A nanobody against a MoaD/ThiS family protein

The surface this nanobody covers is a stretch of beta strands, with neighbouring loops and the edge of a helix, on a MoaD/ThiS family protein from Maribrevibacterium harenarium. It mixes exposed aromatic rings with polar and charged groups. All structures and outcomes here come from computation, and no affinity has been measured.

Target sequence: MTCVKPLIRVSLSKKPACSPSKGVKVVIGVVPMKINVLFFASAKDVFRCAATDVVLEEACTVLALKQQLASQFDVPLAEVEKLRASIDQDFARDEDLVDPQQHREVALFPPVTGG

Starting nanobody: QVQLVESGGGLVQAGGSLRLSCAASGNIGSIYIMGWYRQTPGSQRELVATIMLSKSDYAGNTNYVDSVKGRFTISGDNAKNTVYLQMSSLKPEDTAVYYCNLKDLGYDGGEPPKYWGQGTQVTVSS

Structure prediction before any mutation:
């Protein structure tokens, strides 16, 4: 499943991106399908940044997004898979879909010990 | 477990301002969403504004319903688990009961808990 398109494909070979590369000029009638991915708490340490943008050409699961982020940032998949997620401020499970035509934000954060 | 204490509602003339606040107490996870919903008689509760908060001092993204963008501002004080809704340029159609809500996203004991306040009336007269 190829649900994640790197926003920064020009600079992928330099370093993991907290900063997106030069943006695409949007013409009337064409809107980039961008998802803002936020990293909270220890997730910031895992990815070494607080946020990144990803371009999705089609909907993908939260799990698929985690797998792509782990690959793109060269971090252990096990560390990313244990993170919890939200989509547009709603709790999301690994099987829930991130749809770039409906959603704008995914947050990743560590699980906490329940009470 | 978690209690929400709302304040700041009342009667105001159109064009005026009000500031709502909601303080959360109890055992809250490290990542949570707080915000405001409103309801008029005969309608379902409508999202007004939400903000993601973190105990690690990260200011999260805000979300607003289109009808209040540019007029309402949500802000949070994550050290106090408190959110504020600054309402400006109020219109009669903003009249509703406003409910504070908290969703504990960081809790891993099953379903994320959700909590509601008792509601506070906002009335905007022309």

Numbering runs sequentially along each chain and follows no antibody scheme. Every change is in the binder, and each design is built on, and compared with, the best design so far.

The first design combines S56K in CDR2 with G106Y and Y107G in CDR3. The starting nanobody has no reliable placement on the target, so the old residues have no assignable partners. Predicted binding is weaker, and the changes are dropped. This variant cannot be placed either, so contacts offer no explanation.

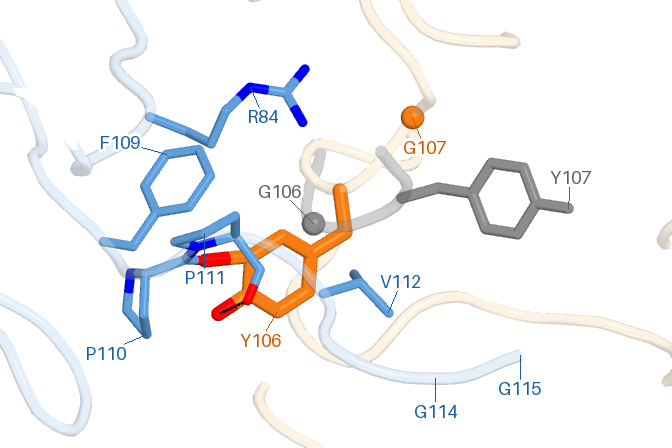
G106Y and Y107G near target R84, F109 and V112, with old side chains in gray, new ones in orange and target residues in blue. In every panel, a dashed line is a polar contact in that particular model; only those that persist from model to model count as bonds in the text.

Next come S54T in CDR2 and G106T, Y107R and D108F in CDR3, again at positions with no known partners. The design comes out behind in the prediction and is set aside. Its placement remains uncertain, leaving the cause unknown.

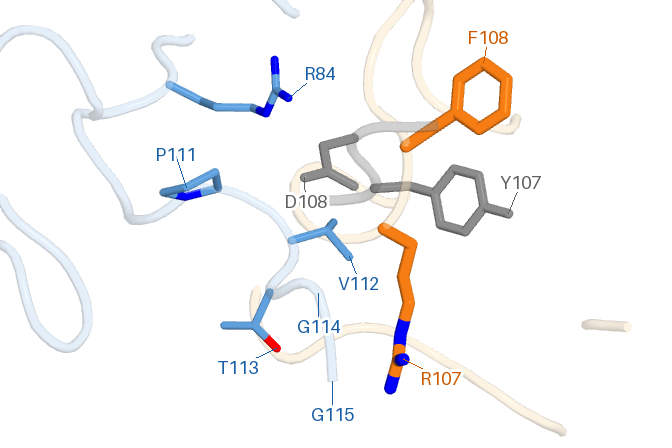
D108F and Y107R near target R84, P111 and V112.

I33V shortens a CDR1 side chain, while L105F and Y107F put two phenylalanines in CDR3, where contacts are still undefined. Predicted binding is stronger, and this becomes the best design so far. A credible complex now appears. Binder V33 rests against target Q89, and F105 lies against target S86, Q89, D90, F91 and F109. Binder F107 also meets target F91, and both new phenylalanines hydrogen-bond through their backbones to target R84. A ring settling beside two target rings makes L105F a plausible anchor, though the three changes cannot be separated.

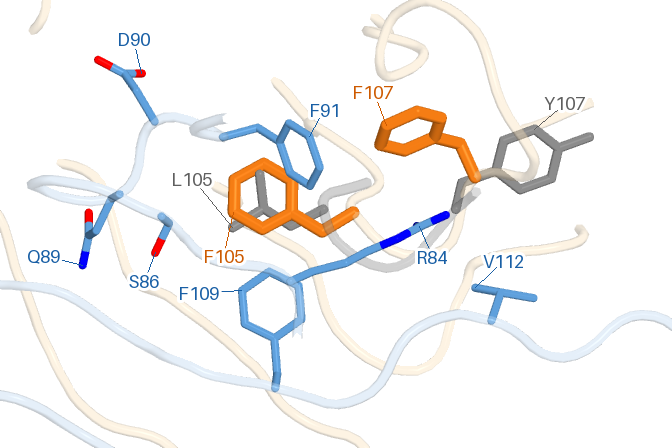
L105F and Y107F with target R84, Q89, F91 and F109.

The following design makes I31V in CDR1 and T50S, I51F and S54D in CDR2. Binder I31 lies against target F40 and F109, T50 hydrogen-bonds to target Q89, and I51 and S54 only graze target Q89 and F40 respectively. Predicted binding is much stronger, and all four are kept. The first three positions retain their contacts, but D54 now sits against target F40 and A41, hydrogen-bonds to the A41 backbone and forms a salt bridge with K44. Binder D57 gives up its own bridge to that lysine, and binder N61 stops packing against target L38 and E105. The aspartate is the likeliest contributor, since it seems to meet both backbone and charge from one position.

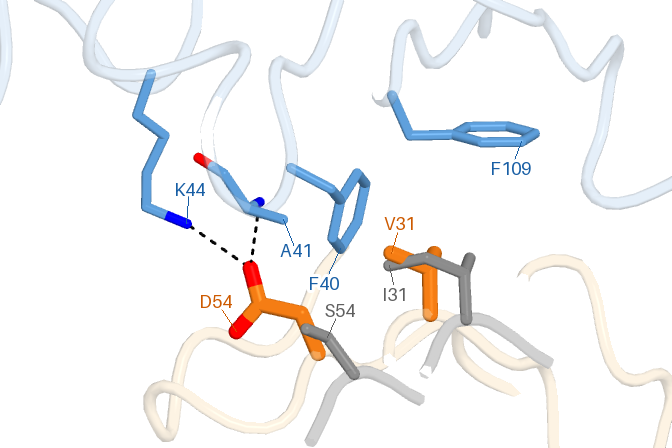
I31V and S54D with target F40, A41, K44 and F109.

F51Y, M52T and Y58R all fall in CDR2. Binder F51 brushes target Q89, M52 fits against target F40, A107 and F109, and Y58 lies on target F40 and A50 while hydrogen-bonding to the A50 backbone. The set is predicted to be very harmful and is discarded. No dependable complex remains, perhaps because a short threonine and a charged arginine make poor cover for the greasy patch around target F40.

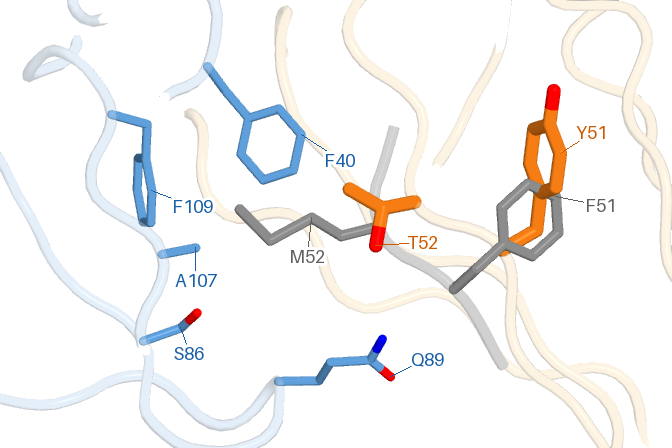
M52T and F51Y with target F40, Q89, A107 and F109.

S50T, D54T, S56L and F105W touch both sides of the site. Binder S50 hydrogen-bonds to target Q89, D54 and S56 engage target K44, and F105 sits beside target F91 and F109. This design falls far behind in the prediction and is not kept. Its position on the target becomes uncertain. Two polar partners of the lysine are gone and tryptophan may be too bulky, whereas threonine at 50 has already made the same bond as serine.

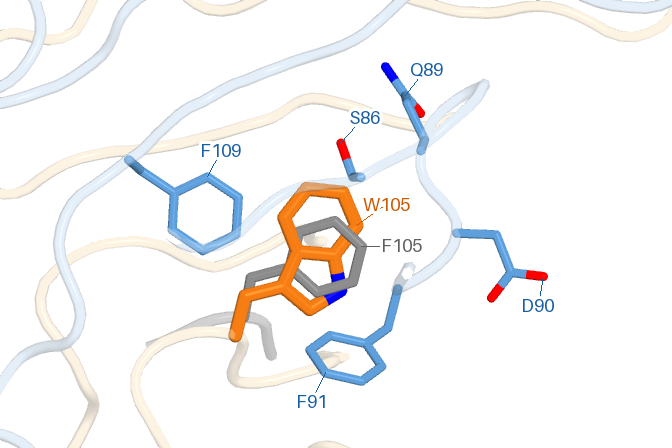
F105W with target S86, Q89, D90, F91 and F109.

Further along CDR3, E111N replaces a glutamate paired with target R93, and P112I replaces a proline resting on target F91. The pair is predicted to be harmless, but brings no gain and is left out. I112 still covers the ring, N111 finds no lasting partner, and binder K103 loses its hydrogen bond to the target Q89 backbone. The bridge to target R93 seems dispensable, as exposed salt bridges often are.

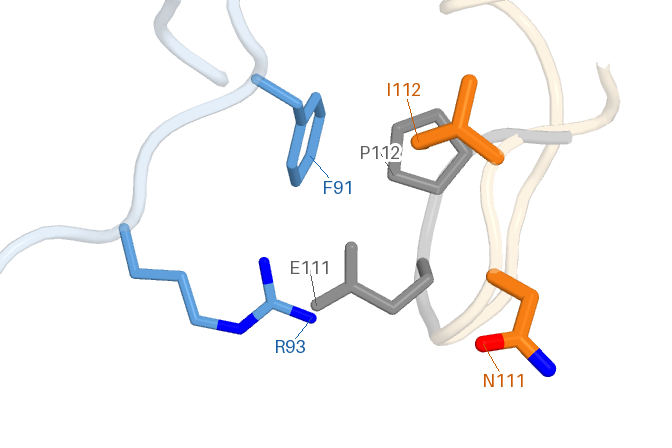
P112I and E111N with target F91 and R93.

M34W alters a CDR1 residue with no persistent target contact, and L53M a CDR2 residue that just reaches target F40. Together they are predicted to be helpful, giving a new best design so far. W34 still has no regular partner and M53 still only grazes the ring, so the contacts do not explain the gain. Better support for the binder's loops is one possibility.

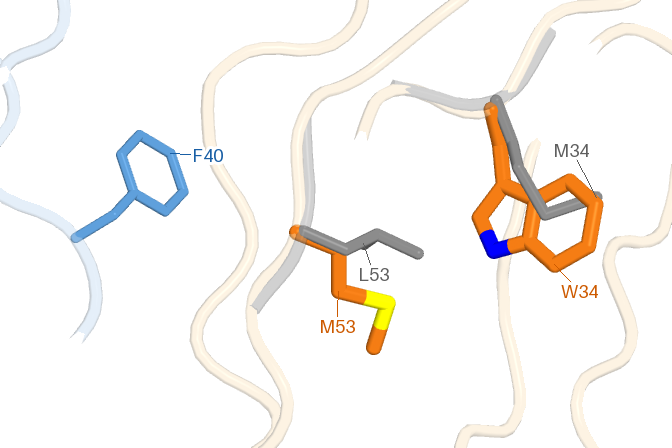
L53M and M34W with target F40.

S30N, G110R and K114Q come next. Binder S30 and K114 have no stable target contacts, and G110 skims target F91 and R93. Predicted binding is about the same, and none is adopted. N30 brushes target A41 and P110, Q114 stays free, and binder K103 again loses its bond to the target Q89 backbone. R110 hydrogen-bonds through its backbone to target R93 but brings two positive charges close, which may offset any benefit.

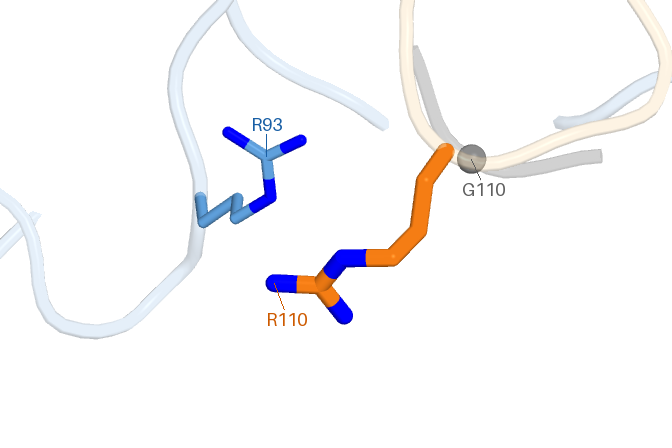
G110R with target R93.

G110R is then paired with S56D, replacing the same glycine and a serine that now only brushes target K44. The design comes out level in the prediction and is not retained. D56 forms a salt bridge with target K44, and R110 repeats its backbone bond. With binder D54 already serving the lysine, a second acid may have little to add.

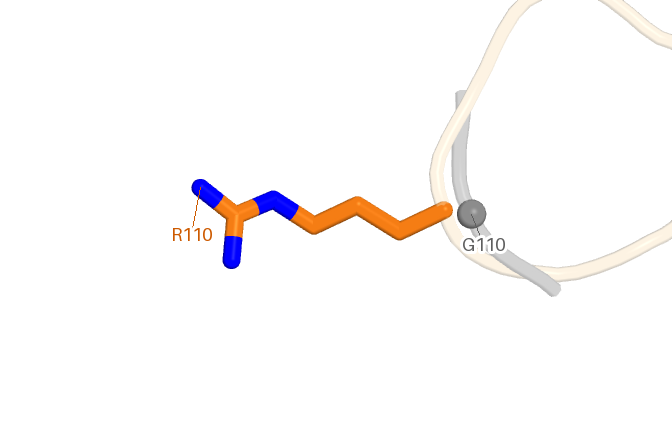
A close view of G110R, with no target residue near enough to draw.

Another design brings together S50N, M53Y and F105Q. Binder S50 hydrogen-bonds to target Q89, M53 grazes target F40, and F105 is tucked against target S86, Q89, D90, F91 and F109. Predicted binding is much weaker, so the changes are abandoned. N50 loses the hydrogen bond and Y53 gains nothing. Q105 hydrogen-bonds to target R84 and the Q89 backbone, but packs only against F109. Binder D54 and D108 also slip off target A41 and V112 respectively. The new polar bonds probably cannot replace the ring's broad contact.

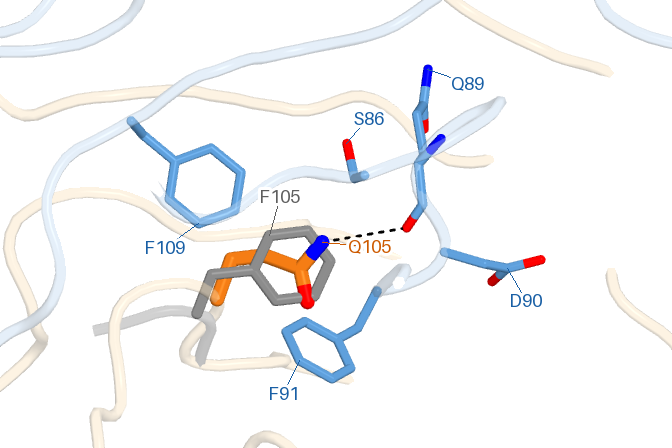
F105Q with target S86, Q89, D90, F91 and F109.

D54F and Y58W enlarge two binder residues that contact target F40 and K44. With them come F107M, where the backbone bonds to target R84, and P112V, beside target F91. The combination is predicted to be very harmful and is dropped. The nanobody can no longer be placed reliably. Since isoleucine was tolerated at 112, suspicion falls more on the lost charge and added bulk in CDR2.

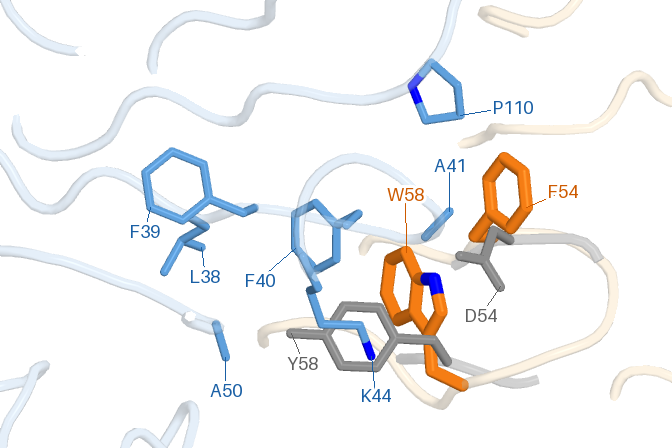
D54F and Y58W with target F40, A41, K44 and A50.

F51M and G110A replace residues that lightly touch target Q89 and target F91 and R93 respectively, while D54S removes the acid that binds target A41 and K44. The design comes out far behind in the prediction and goes no further. M51 still grazes target Q89, and A110 bonds through its backbone to target R93. S54 only brushes target F40 and A41, and binder V31 and Y58 stop packing on F40. Binder D57 takes over the bonds to target A41 and K44, apparently without making up the loss. This suggests that where the acid sits matters.

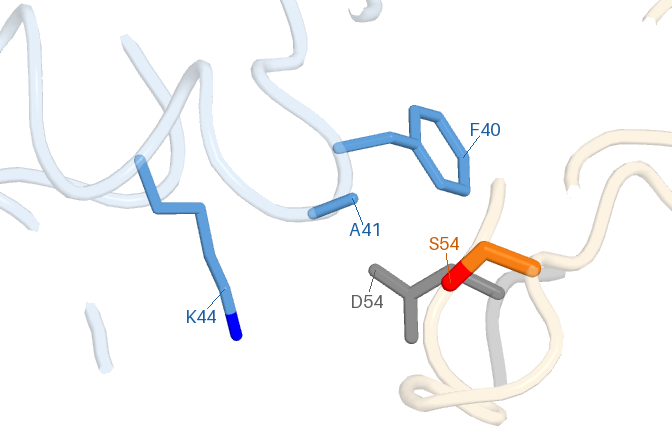
D54S with target F40, A41 and K44.

K103L and F105G act on CDR3. Binder K103 pairs with target D90 and hydrogen-bonds to the Q89 backbone, while F105 fills the neighbouring space by target F91 and F109. Predicted binding is far weaker, and neither change stays. No convincing complex is found, plausibly because a charge pair and a broad packing surface disappear together.

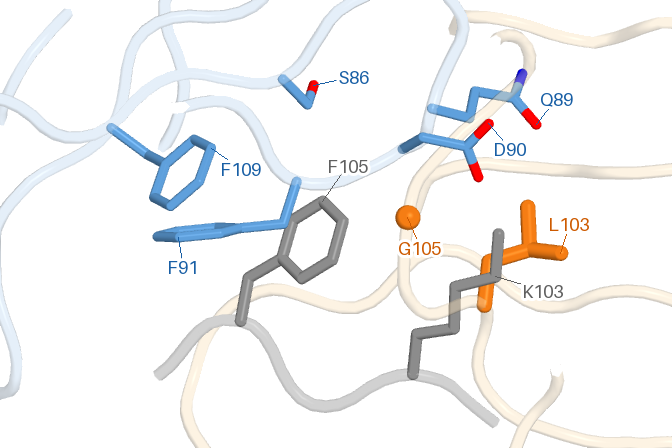
F105G and K103L laid onto the earlier design's pose, with target Q89, D90, F91 and F109.

V31L lengthens the side chain on target F40 and F109, D54S removes a partner of target K44, and K103E reverses the charge facing target D90. These are predicted to be very harmful and are not carried forward. The placement is again unreliable. Giving up both salt bridges, and potentially setting one acid against another, is a likely cause.

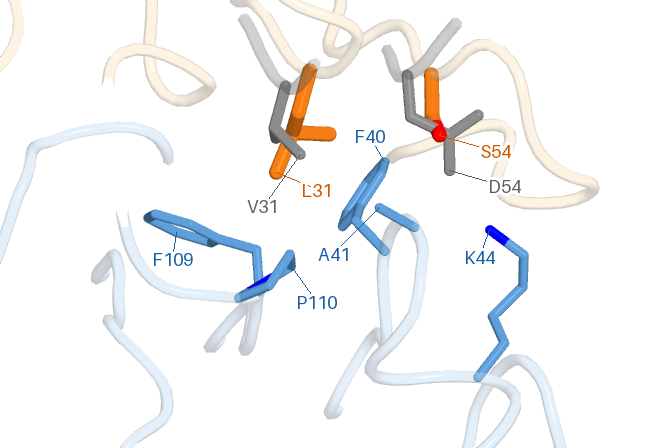
V31L and D54S laid onto the earlier design's pose, with target F40, A41, K44 and F109.

V31H and D54S revisit the residues around target F40, A41 and K44, alongside F107L, where the backbone bonds to target R84. The design lands far behind in the prediction and is set aside. H31 keeps the valine's contacts and adds target P110, but S54 and L107 only skim target F40 and R84 respectively. Binder D57 again picks up target K44, while binder Y58 loses both its contact with that lysine and its bond to the target A50 backbone. Losing the aspartate may unsettle the rest of CDR2.

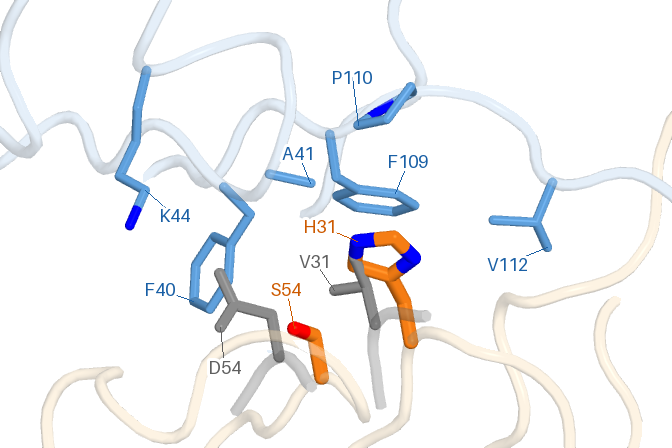
V31H and D54S with target F40, K44, F109 and P110.

S30N and G110R return without K114Q, changing a serine with no regular partner and the glycine near target F91 and R93. Predicted binding is essentially unchanged, and they are left out. N30 brushes target A41, P110 and T113, and R110 makes its backbone bond to target R93. These contacts seem too peripheral to matter.

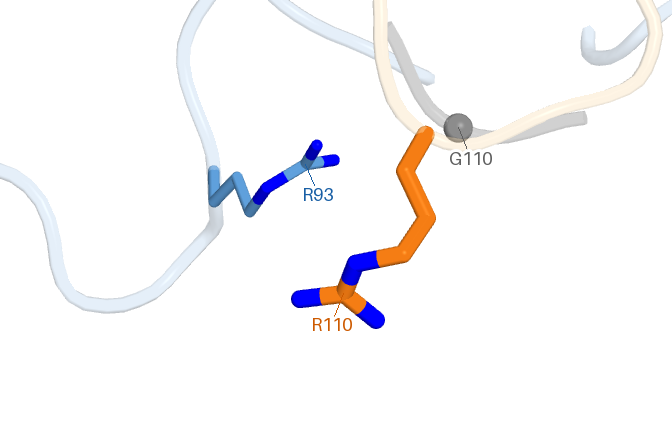
G110R beside target R93.

The best design overall carries I31V, I33V, M34W, T50S, I51F, L53M, S54D, L105F and Y107F. Its interface is modelled with confidence, and its predicted binding is much stronger than that of the start.

Final nanobody: QVQLVESGGGLVQAGGSLRLSCAASGNIGSVYVWGWYRQTPGSQRELVASFMMDKSDYAGNTNYVDSVKGRFTISGDNAKNTVYLQMSSLKPEDTAVYYCNLKDFGFDGGEPPKYWGQGTQVTVSS

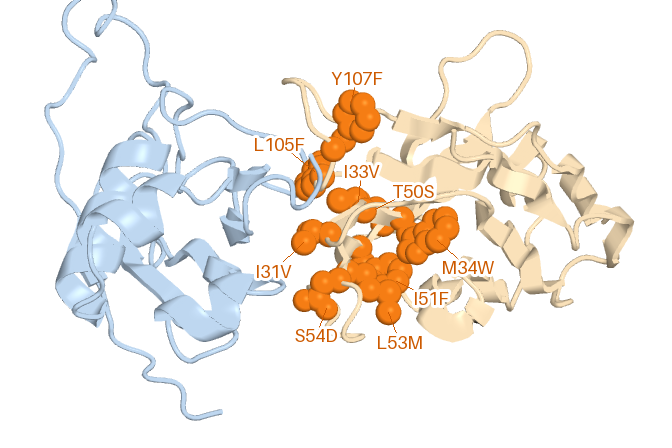
The whole final complex, with the target in pale blue, the binder in pale orange and side chains that differ from the start as orange spheres.

The predictions favor nonpolar cover for the target's exposed rings. Binder V31, M52 and Y58 gather around target F40, with the first two also reaching F109, and binder F105 lies against target F91 and F109. Phenylalanine looks the best fit at 105, since designs with tryptophan, glutamine or glycine there are all predicted to bind much more weakly.

Around this core, the predictions favor an aspartate at binder 54 for target K44 and the A41 backbone, a lysine at 103 for target D90, and a small hydroxyl side chain at 50 for target Q89. Binder F107 adds a backbone bond to target R84. They argue against removing or reversing those charges, or trading the nonpolar cover for polar groups, while a second acid near target K44 and extra bonds to target R93 bring no evident gain. Because every design changes several residues at once, these preferences remain inferences from the pattern.